The surface our antibody covered, on an L-rhamnose mutarotase from Bacteroidota, was a patch of strands and loops that took in both ends of the chain and several acidic side chains. Every structure and binding change you will see was computed by a model, and none was measured.

The target: MKRFCLTLDLKNDPELIKTYEHYHSRQAIWPEVIEGIKACGIYSMDIYRADTRLAMILEAQDDFELDAGFAKMSELPRQKEWAALMNRFQQKPPFAKPGEHWVPMQQIFELYGE

The starting Fv: VH: QVQLVQSGAEVKKPGSSVKVSCKASGGNFRRSSISWVRQAPGQGLEWMGWILVKYGKTNYAQKFQGRVIITADESSNTAYMELNSLKSEDTAVYYCAKGMTLRGKYVVTTSPGIFDIWGQGTMVTVSS VL: DIVLTQTPLSLPVSLGDQASISCRSSQSLVASNGDNLLHWYLQKPGQSPKLLIYKASNRFSGVPDRFSGSGSGTDFTLKISRVEAEDLGVYFCSQYIYGKPLTFGAGTKLELK

Computed backbone of the complex, before any changes:
Amino acid sequence: MKRFCLTLDLKNDPELIKTYEHYHSRQAIWPEVIEGIKACGIYSMDIYRADTRLAMILEAQDDFELDAGFAKMSELPRQKEWAALMNRFQQKPPFAKPGEHWVPMQQIFELYGE
Amino acid sequence: QVQLVQSGAEVKKPGSSVKVSCKASGGNFRRSSISWVRQAPGQGLEWMGWILVKYGKTNYAQKFQGRVIITADESSNTAYMELNSLKSEDTAVYYCAKGMTLRGKYVVTTSPGIFDIWGQGTMVTVSS
Amino acid sequence: DIVLTQTPLSLPVSLGDQASISCRSSQSLVASNGDNLLHWYLQKPGQSPKLLIYKASNRFSGVPDRFSGSGSGTDFTLKISRVEAEDLGVYFCSQYIYGKPLTFGAGTKLELK
């Protein structure tokens, strides 16, 4: 099992933020988004927000790779339409490198680690 | 340091079942993988399967599919291996082993294929 | 299944000798990130196996530096620069490629002449 932490920003507009959260509710999430995540070998995906900053904790099967896995997901039904919709709300963090969207984060502490 | 302590030796009749326990102390049991590996007398090591504790997800070697059940109980930090329809060729020492956690820059891997901690082993003897 | 072939099956040595154990895989063990997914264990008489080397060349914590692992793809070697009495036992290589069964080599018994 692989665990990642990723970060992304939202545009600083309260109505866009509210709408973004609505699309991630159980009532409004597209079934194809859920199906696409599962089909790529992702075991869990949790997204948290503080103000305009998002954090995602993603856990996946042993052979999952971020770039290849998200590329595979983008080919599944309605994923490109969902990405276009999400682009209305999301923006790159100021530290994102060219071509990055969700930026991987380094783990700096684990209670039961080395 | 993680430690794995297994249940005691068992003597079983053919056709019966055995359930071996593996209690973890230390570490993060929920985020662990636990594998079961057996060794017949004078023989090599044979992988039986693993469990990802958090998800209850199992993967069994085809030889044991349908006879082995691997479970975990987070409340007691204990993994279990049940082997059904025992035969004399199932006489072996049964080990539990923890998958190693590998910490990359941007990914933390719990590898069910690298066993950094092993239990002491449980002898299961199947005889009529 | 990926078959691991260890040679020799028995390796008689004198204390202080260099020892070399081979593990050959029927398929490449290179992961998509370039890692070689081949691992080494020692089982001393009457004991559980213990991890020595992971991902071909990484010494596990507490393993003496007289142990080294090398190789890539299908051919791997474990070396002991100077054998000590505590090194005697059976050495196993192992592999796990996601989606395939985990397998072990048959073992190499390191024993005194």

Numbering runs sequentially along each chain. H: and L: mark the antibody's heavy and light chains, and unprefixed residues are the target's. Each mutant was built on, and compared with, the best design so far, the reference.

## Mutant 1

We began in CDR-H3, with K to P at position H:105 and V to T at H:108. The lysine had rested against Q106; the valine had paired backbones with R3 and touched R3 and Q107. This mutant was predicted to bind about as tightly as the reference. H:P105 traded its Q106 contact for a backbone hydrogen bond with Q107, while H:T108 held R3 and hydrogen-bonded to Q107. Gains and losses may have cancelled.

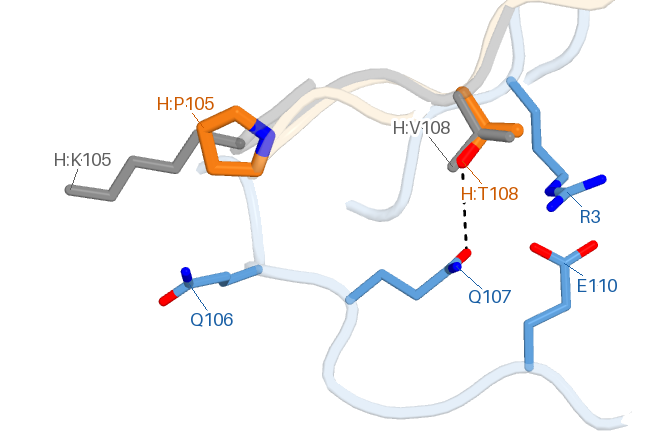
The H:105 and H:108 substitutions near R3, Q106 and Q107, with old side chains gray, new ones orange and target residues blue. These views use one predicted model apiece and draw its polar contacts as dashes; the text counts only contacts that most of the models share.

## Mutant 2

Next came Y to G at position H:55, in CDR-H2. The tyrosine had lain against M1, Y43, S44 and E59, hydrogen-bonding to the latter two. This design underperformed the reference in predicted binding. Glycine made no lasting contact, and although H:K54 settled against E59, H:N28 left Y112. Apparently the ring and its hydroxyl were hard to replace.

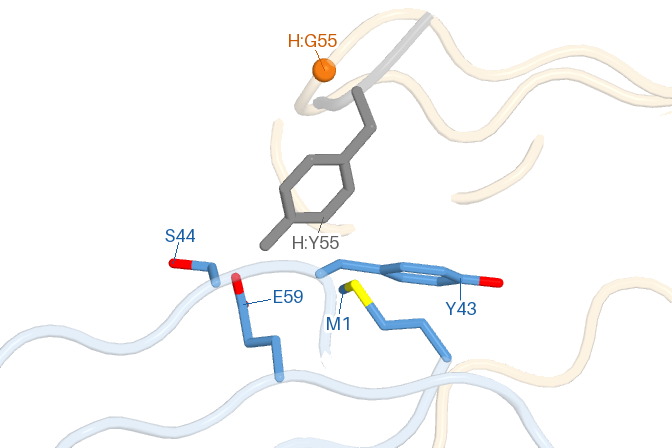
Y to G at H:55, with M1, Y43, S44 and E59.

## Mutant 3

In CDR-H1 we had N to M at position H:28, which had touched Y112. Predicted affinity was essentially maintained, so the reference stood. Methionine touched Y112 too, while H:R31 lost its packing against R3. That tyrosine seemed content with either neighbour.

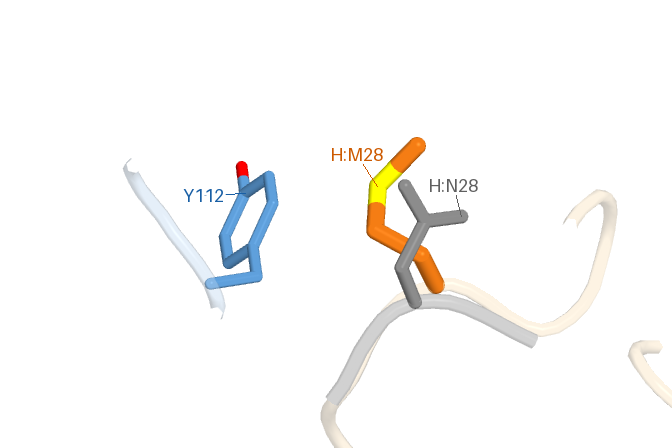
N to M at H:28, beside Y112.

## Mutant 4

Over in CDR-L3 came Y to S at position L:98. The tyrosine had hydrogen-bonded to Q61 and covered Q61, D62 and D63. Computed binding stayed about level, and the tyrosine remained. Serine only grazed the two aspartates, so the contacts alone did not explain this tolerance.

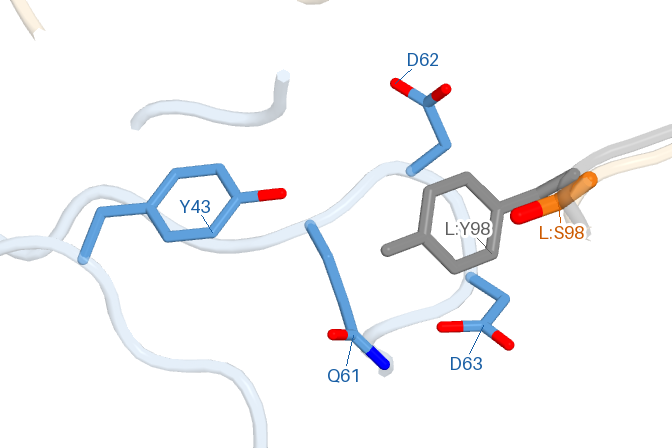
Y to S at L:98, with Y43, Q61, D62 and D63.

## Mutant 5

This one combined Y to V at position H:55, the tyrosine over M1, Y43, S44 and E59, with Y to F at H:106, which had lain along P104, M105 and Q106. It was predicted to bind more loosely. Valine merely brushed M1 and Y43, phenylalanine lost Q106, and H:N28 left Y112. Mutant 2 made H:55 the likelier cause, though H:106 may have contributed.

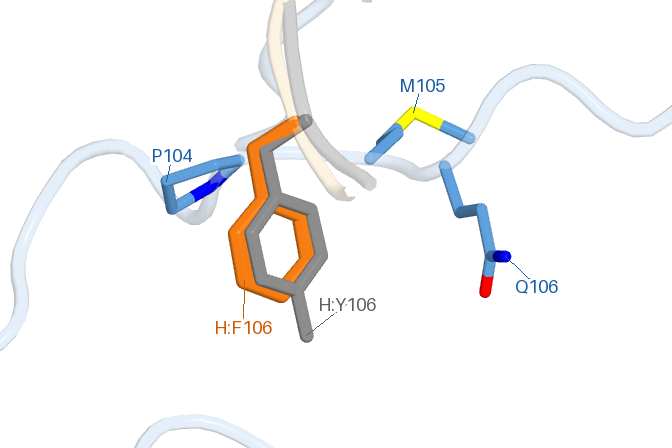
Y to F at H:106, with P104, M105 and Q106.

## Mutant 6

Here Y to D at position H:55 came with T to I at H:110, whose backbone had bonded to that of M1. The pair fell far below the reference in predicted binding. The model could not place the antibody with confidence, leaving no contacts to interpret. Losing the ring and bringing a negative charge near E59 were plausible causes, but the isoleucine could not be cleared.

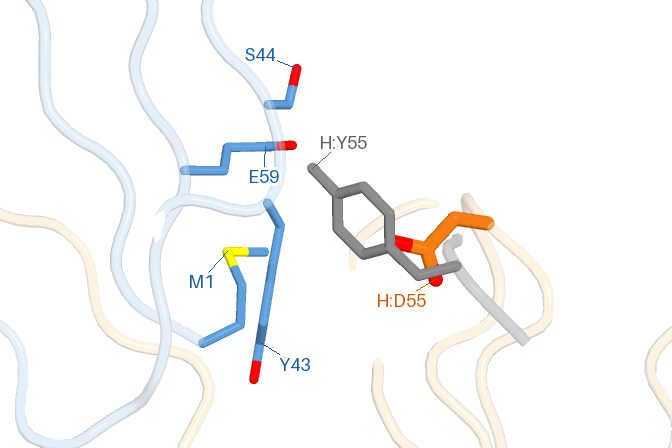
Y to D at H:55, with M1, Y43, S44 and E59.

## Mutant 7

Back in CDR-H3 came T to F at position H:109, where threonine had only skimmed M1 and K2. Predicted affinity improved, and this became the reference. Phenylalanine lay against M1, K2 and D62, probably filling space along their nonpolar stretches that threonine could not reach.

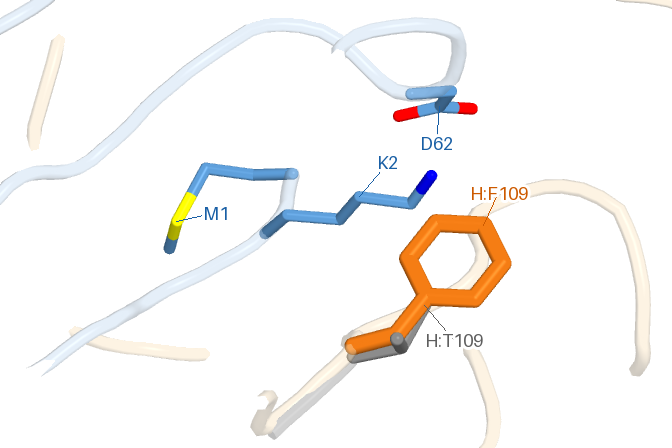
T to F at H:109, with M1, K2 and D62.

## Mutant 8

We then had V to T at position H:108, beside R3 and Q107, and F to T at H:109, beside M1, K2 and D62. Computed binding went down. H:T108 kept R3 but lost Q107, and H:T109 kept only K2. New contacts from H:Y55 to E59 and H:Y106 to Q106 did not compensate, most likely for the missing ring.

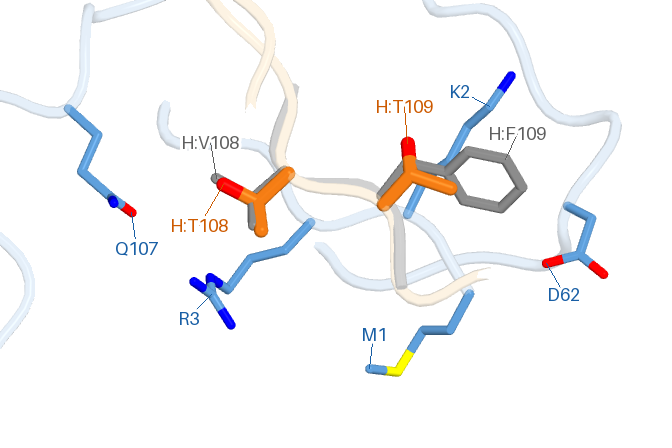
The H:108 and H:109 substitutions, with M1, K2, R3, D62 and Q107.

## Mutant 9

V to T at position H:108 returned, now with P to T at H:112. The valine had touched R3 and Q107, the proline D62. This mutant was predicted to bind more tightly, and both substitutions were carried forward. H:T108 held R3, while H:T112 added backbone and side-chain hydrogen bonds to D62. Threonine offers a carboxylate an NH and a hydroxyl that proline lacks, a likely explanation, although neither substitution was tried alone.

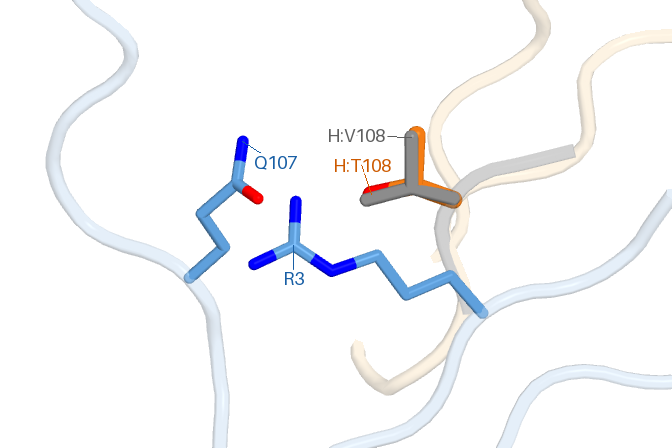
V to T at H:108, with R3 and Q107.

## Mutant 10

In CDR-L3, P to A at position L:101 replaced a residue with no persistent target contact. The design roughly matched the reference in predicted binding and was set aside. Alanine stayed clear of the target too, presumably why little changed.

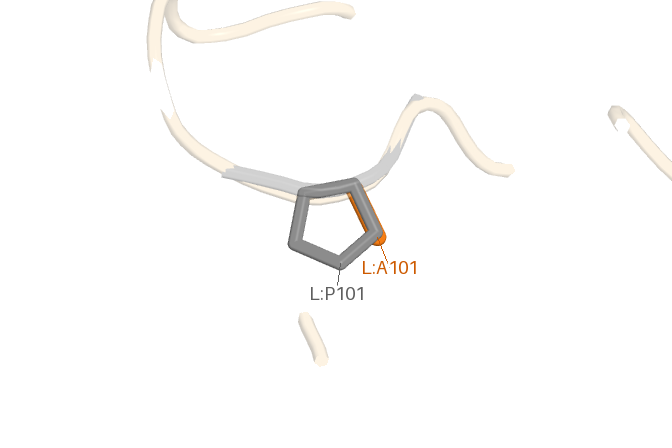
P to A at L:101, with no target residue near enough to draw.

## Mutant 11

Next were K to I at position H:57, which had leaned on Y43, and F to T at H:109, then against K2 and D62. Predicted affinity worsened. Isoleucine still met Y43, but threonine lost D62. As in mutant 8, suspicion fell on removing the phenylalanine.

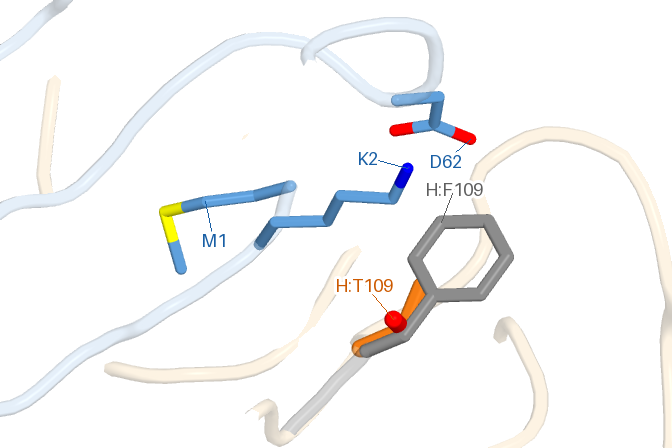
F to T at H:109, with M1, K2 and D62.

## Mutant 12

Within CDR-H3 came R to F at position H:103 and Y to G at H:106. The arginine had formed a salt bridge with E110, and the tyrosine had covered P104 through Q106. Computed binding dropped sharply. Phenylalanine touched Q107 and E110, and glycine made just a backbone hydrogen bond to Q106. A few contacts appeared elsewhere, but H:L52 left Y43, and H:F109 and H:T112 loosened their hold on D62. Losing the charge pair, the ring or both probably unsettled the loop.

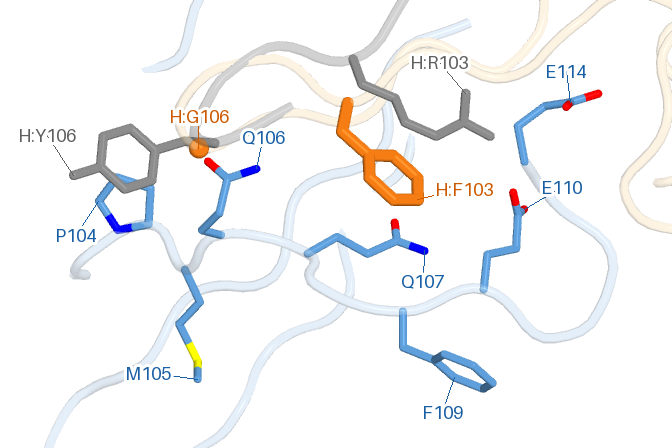
The H:103 and H:106 substitutions, with P104 through Q107, E110 and E114.

## Mutant 13

This mutant paired R to D at position H:31, which had sat against the like-charged R3, with Y to K at H:55, which had touched M1, Y43 and S44 and bonded to E59. It was predicted to bind far more loosely. H:D31 did form a salt bridge with R3, but lysine scarcely reached S44 and E59. Losing the tyrosine probably outweighed any benefit from the charge reversal.

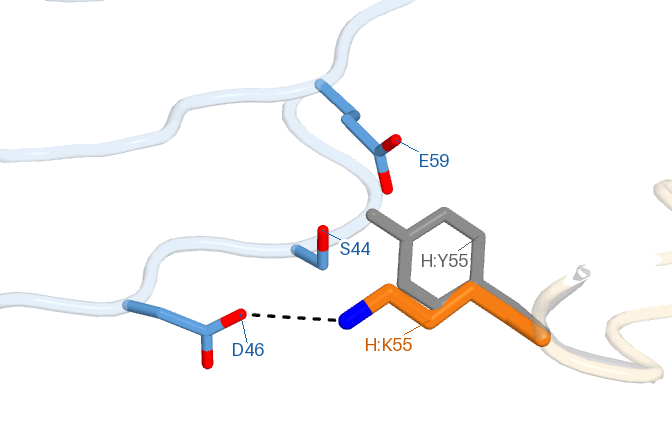
Y to K at H:55, with S44, D46 and E59, the old binder overlaid on the new pose.

## Mutant 14

Here we had T to I at position H:101 and D to G at H:116, both in CDR-H3. The threonine had hydrogen-bonded to E114, and the aspartate had sat near that same negative charge. The design outperformed the reference in predicted binding, and both substitutions stayed. H:I101 and framework residue H:V2 now rested against E114, while glycine made no stable contact. Relief of repulsion was plausible, though the two effects were not separated.

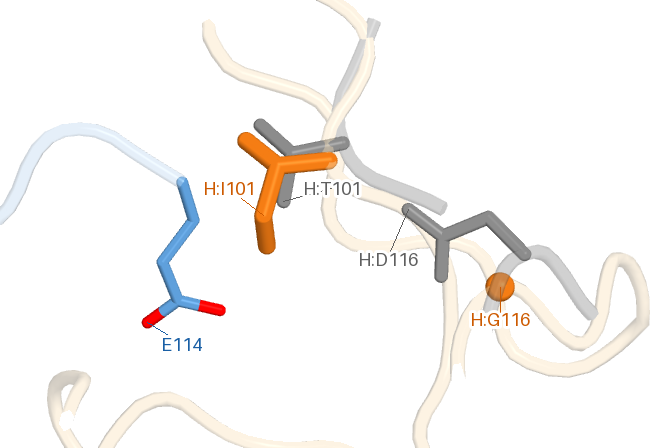
The H:101 and H:116 substitutions, beside E114.

## What the predictions favored

Mutant 14 was the best overall, with a confidently modelled interface and far better predicted binding than the start. It carried H:I101, H:T108, H:F109, H:T112 and H:G116.

Its sequence: VH: QVQLVQSGAEVKKPGSSVKVSCKASGGNFRRSSISWVRQAPGQGLEWMGWILVKYGKTNYAQKFQGRVIITADESSNTAYMELNSLKSEDTAVYYCAKGMILRGKYVTFTSTGIFGIWGQGTMVTVSS VL: DIVLTQTPLSLPVSLGDQASISCRSSQSLVASNGDNLLHWYLQKPGQSPKLLIYKASNRFSGVPDRFSGSGSGTDFTLKISRVEAEDLGVYFCSQYIYGKPLTFGAGTKLELK

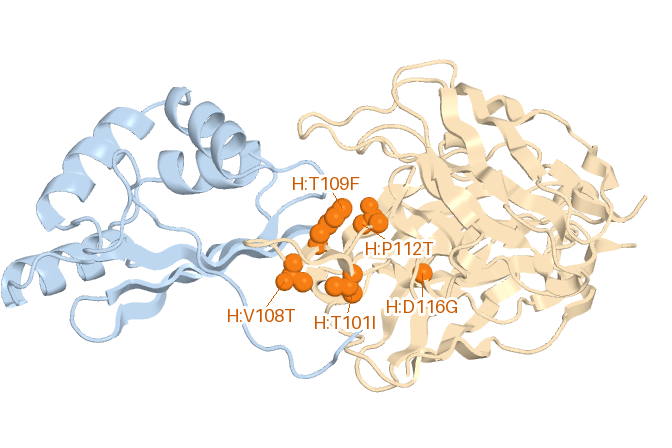
The final complex, target pale blue and binder pale orange, with changed side chains as orange spheres.

So what did this target want? The predictions favored tyrosine at H:55, over M1, Y43 and S44 and bonded to E59, and an aromatic ring at H:109, against M1, K2 and D62. Around that ring, H:108 and H:110 paired backbones with R3 and M1. On evidence from paired substitutions, the predictions also favored hydrogen-bond donors at H:112 for D62, a positive charge at H:103 for E110, and a ring at H:106 along P104 through Q106. E114 ended up with a salt bridge from H:K98 and a nonpolar neighbour at H:101.

H:28, L:98 and L:101 tolerated the substitutions tried. The things to avoid, by these predictions, were small or charged replacements at H:55, shrinking H:109, stripping H:103 and H:106 of charge and ring together, and probably an acid beside E114.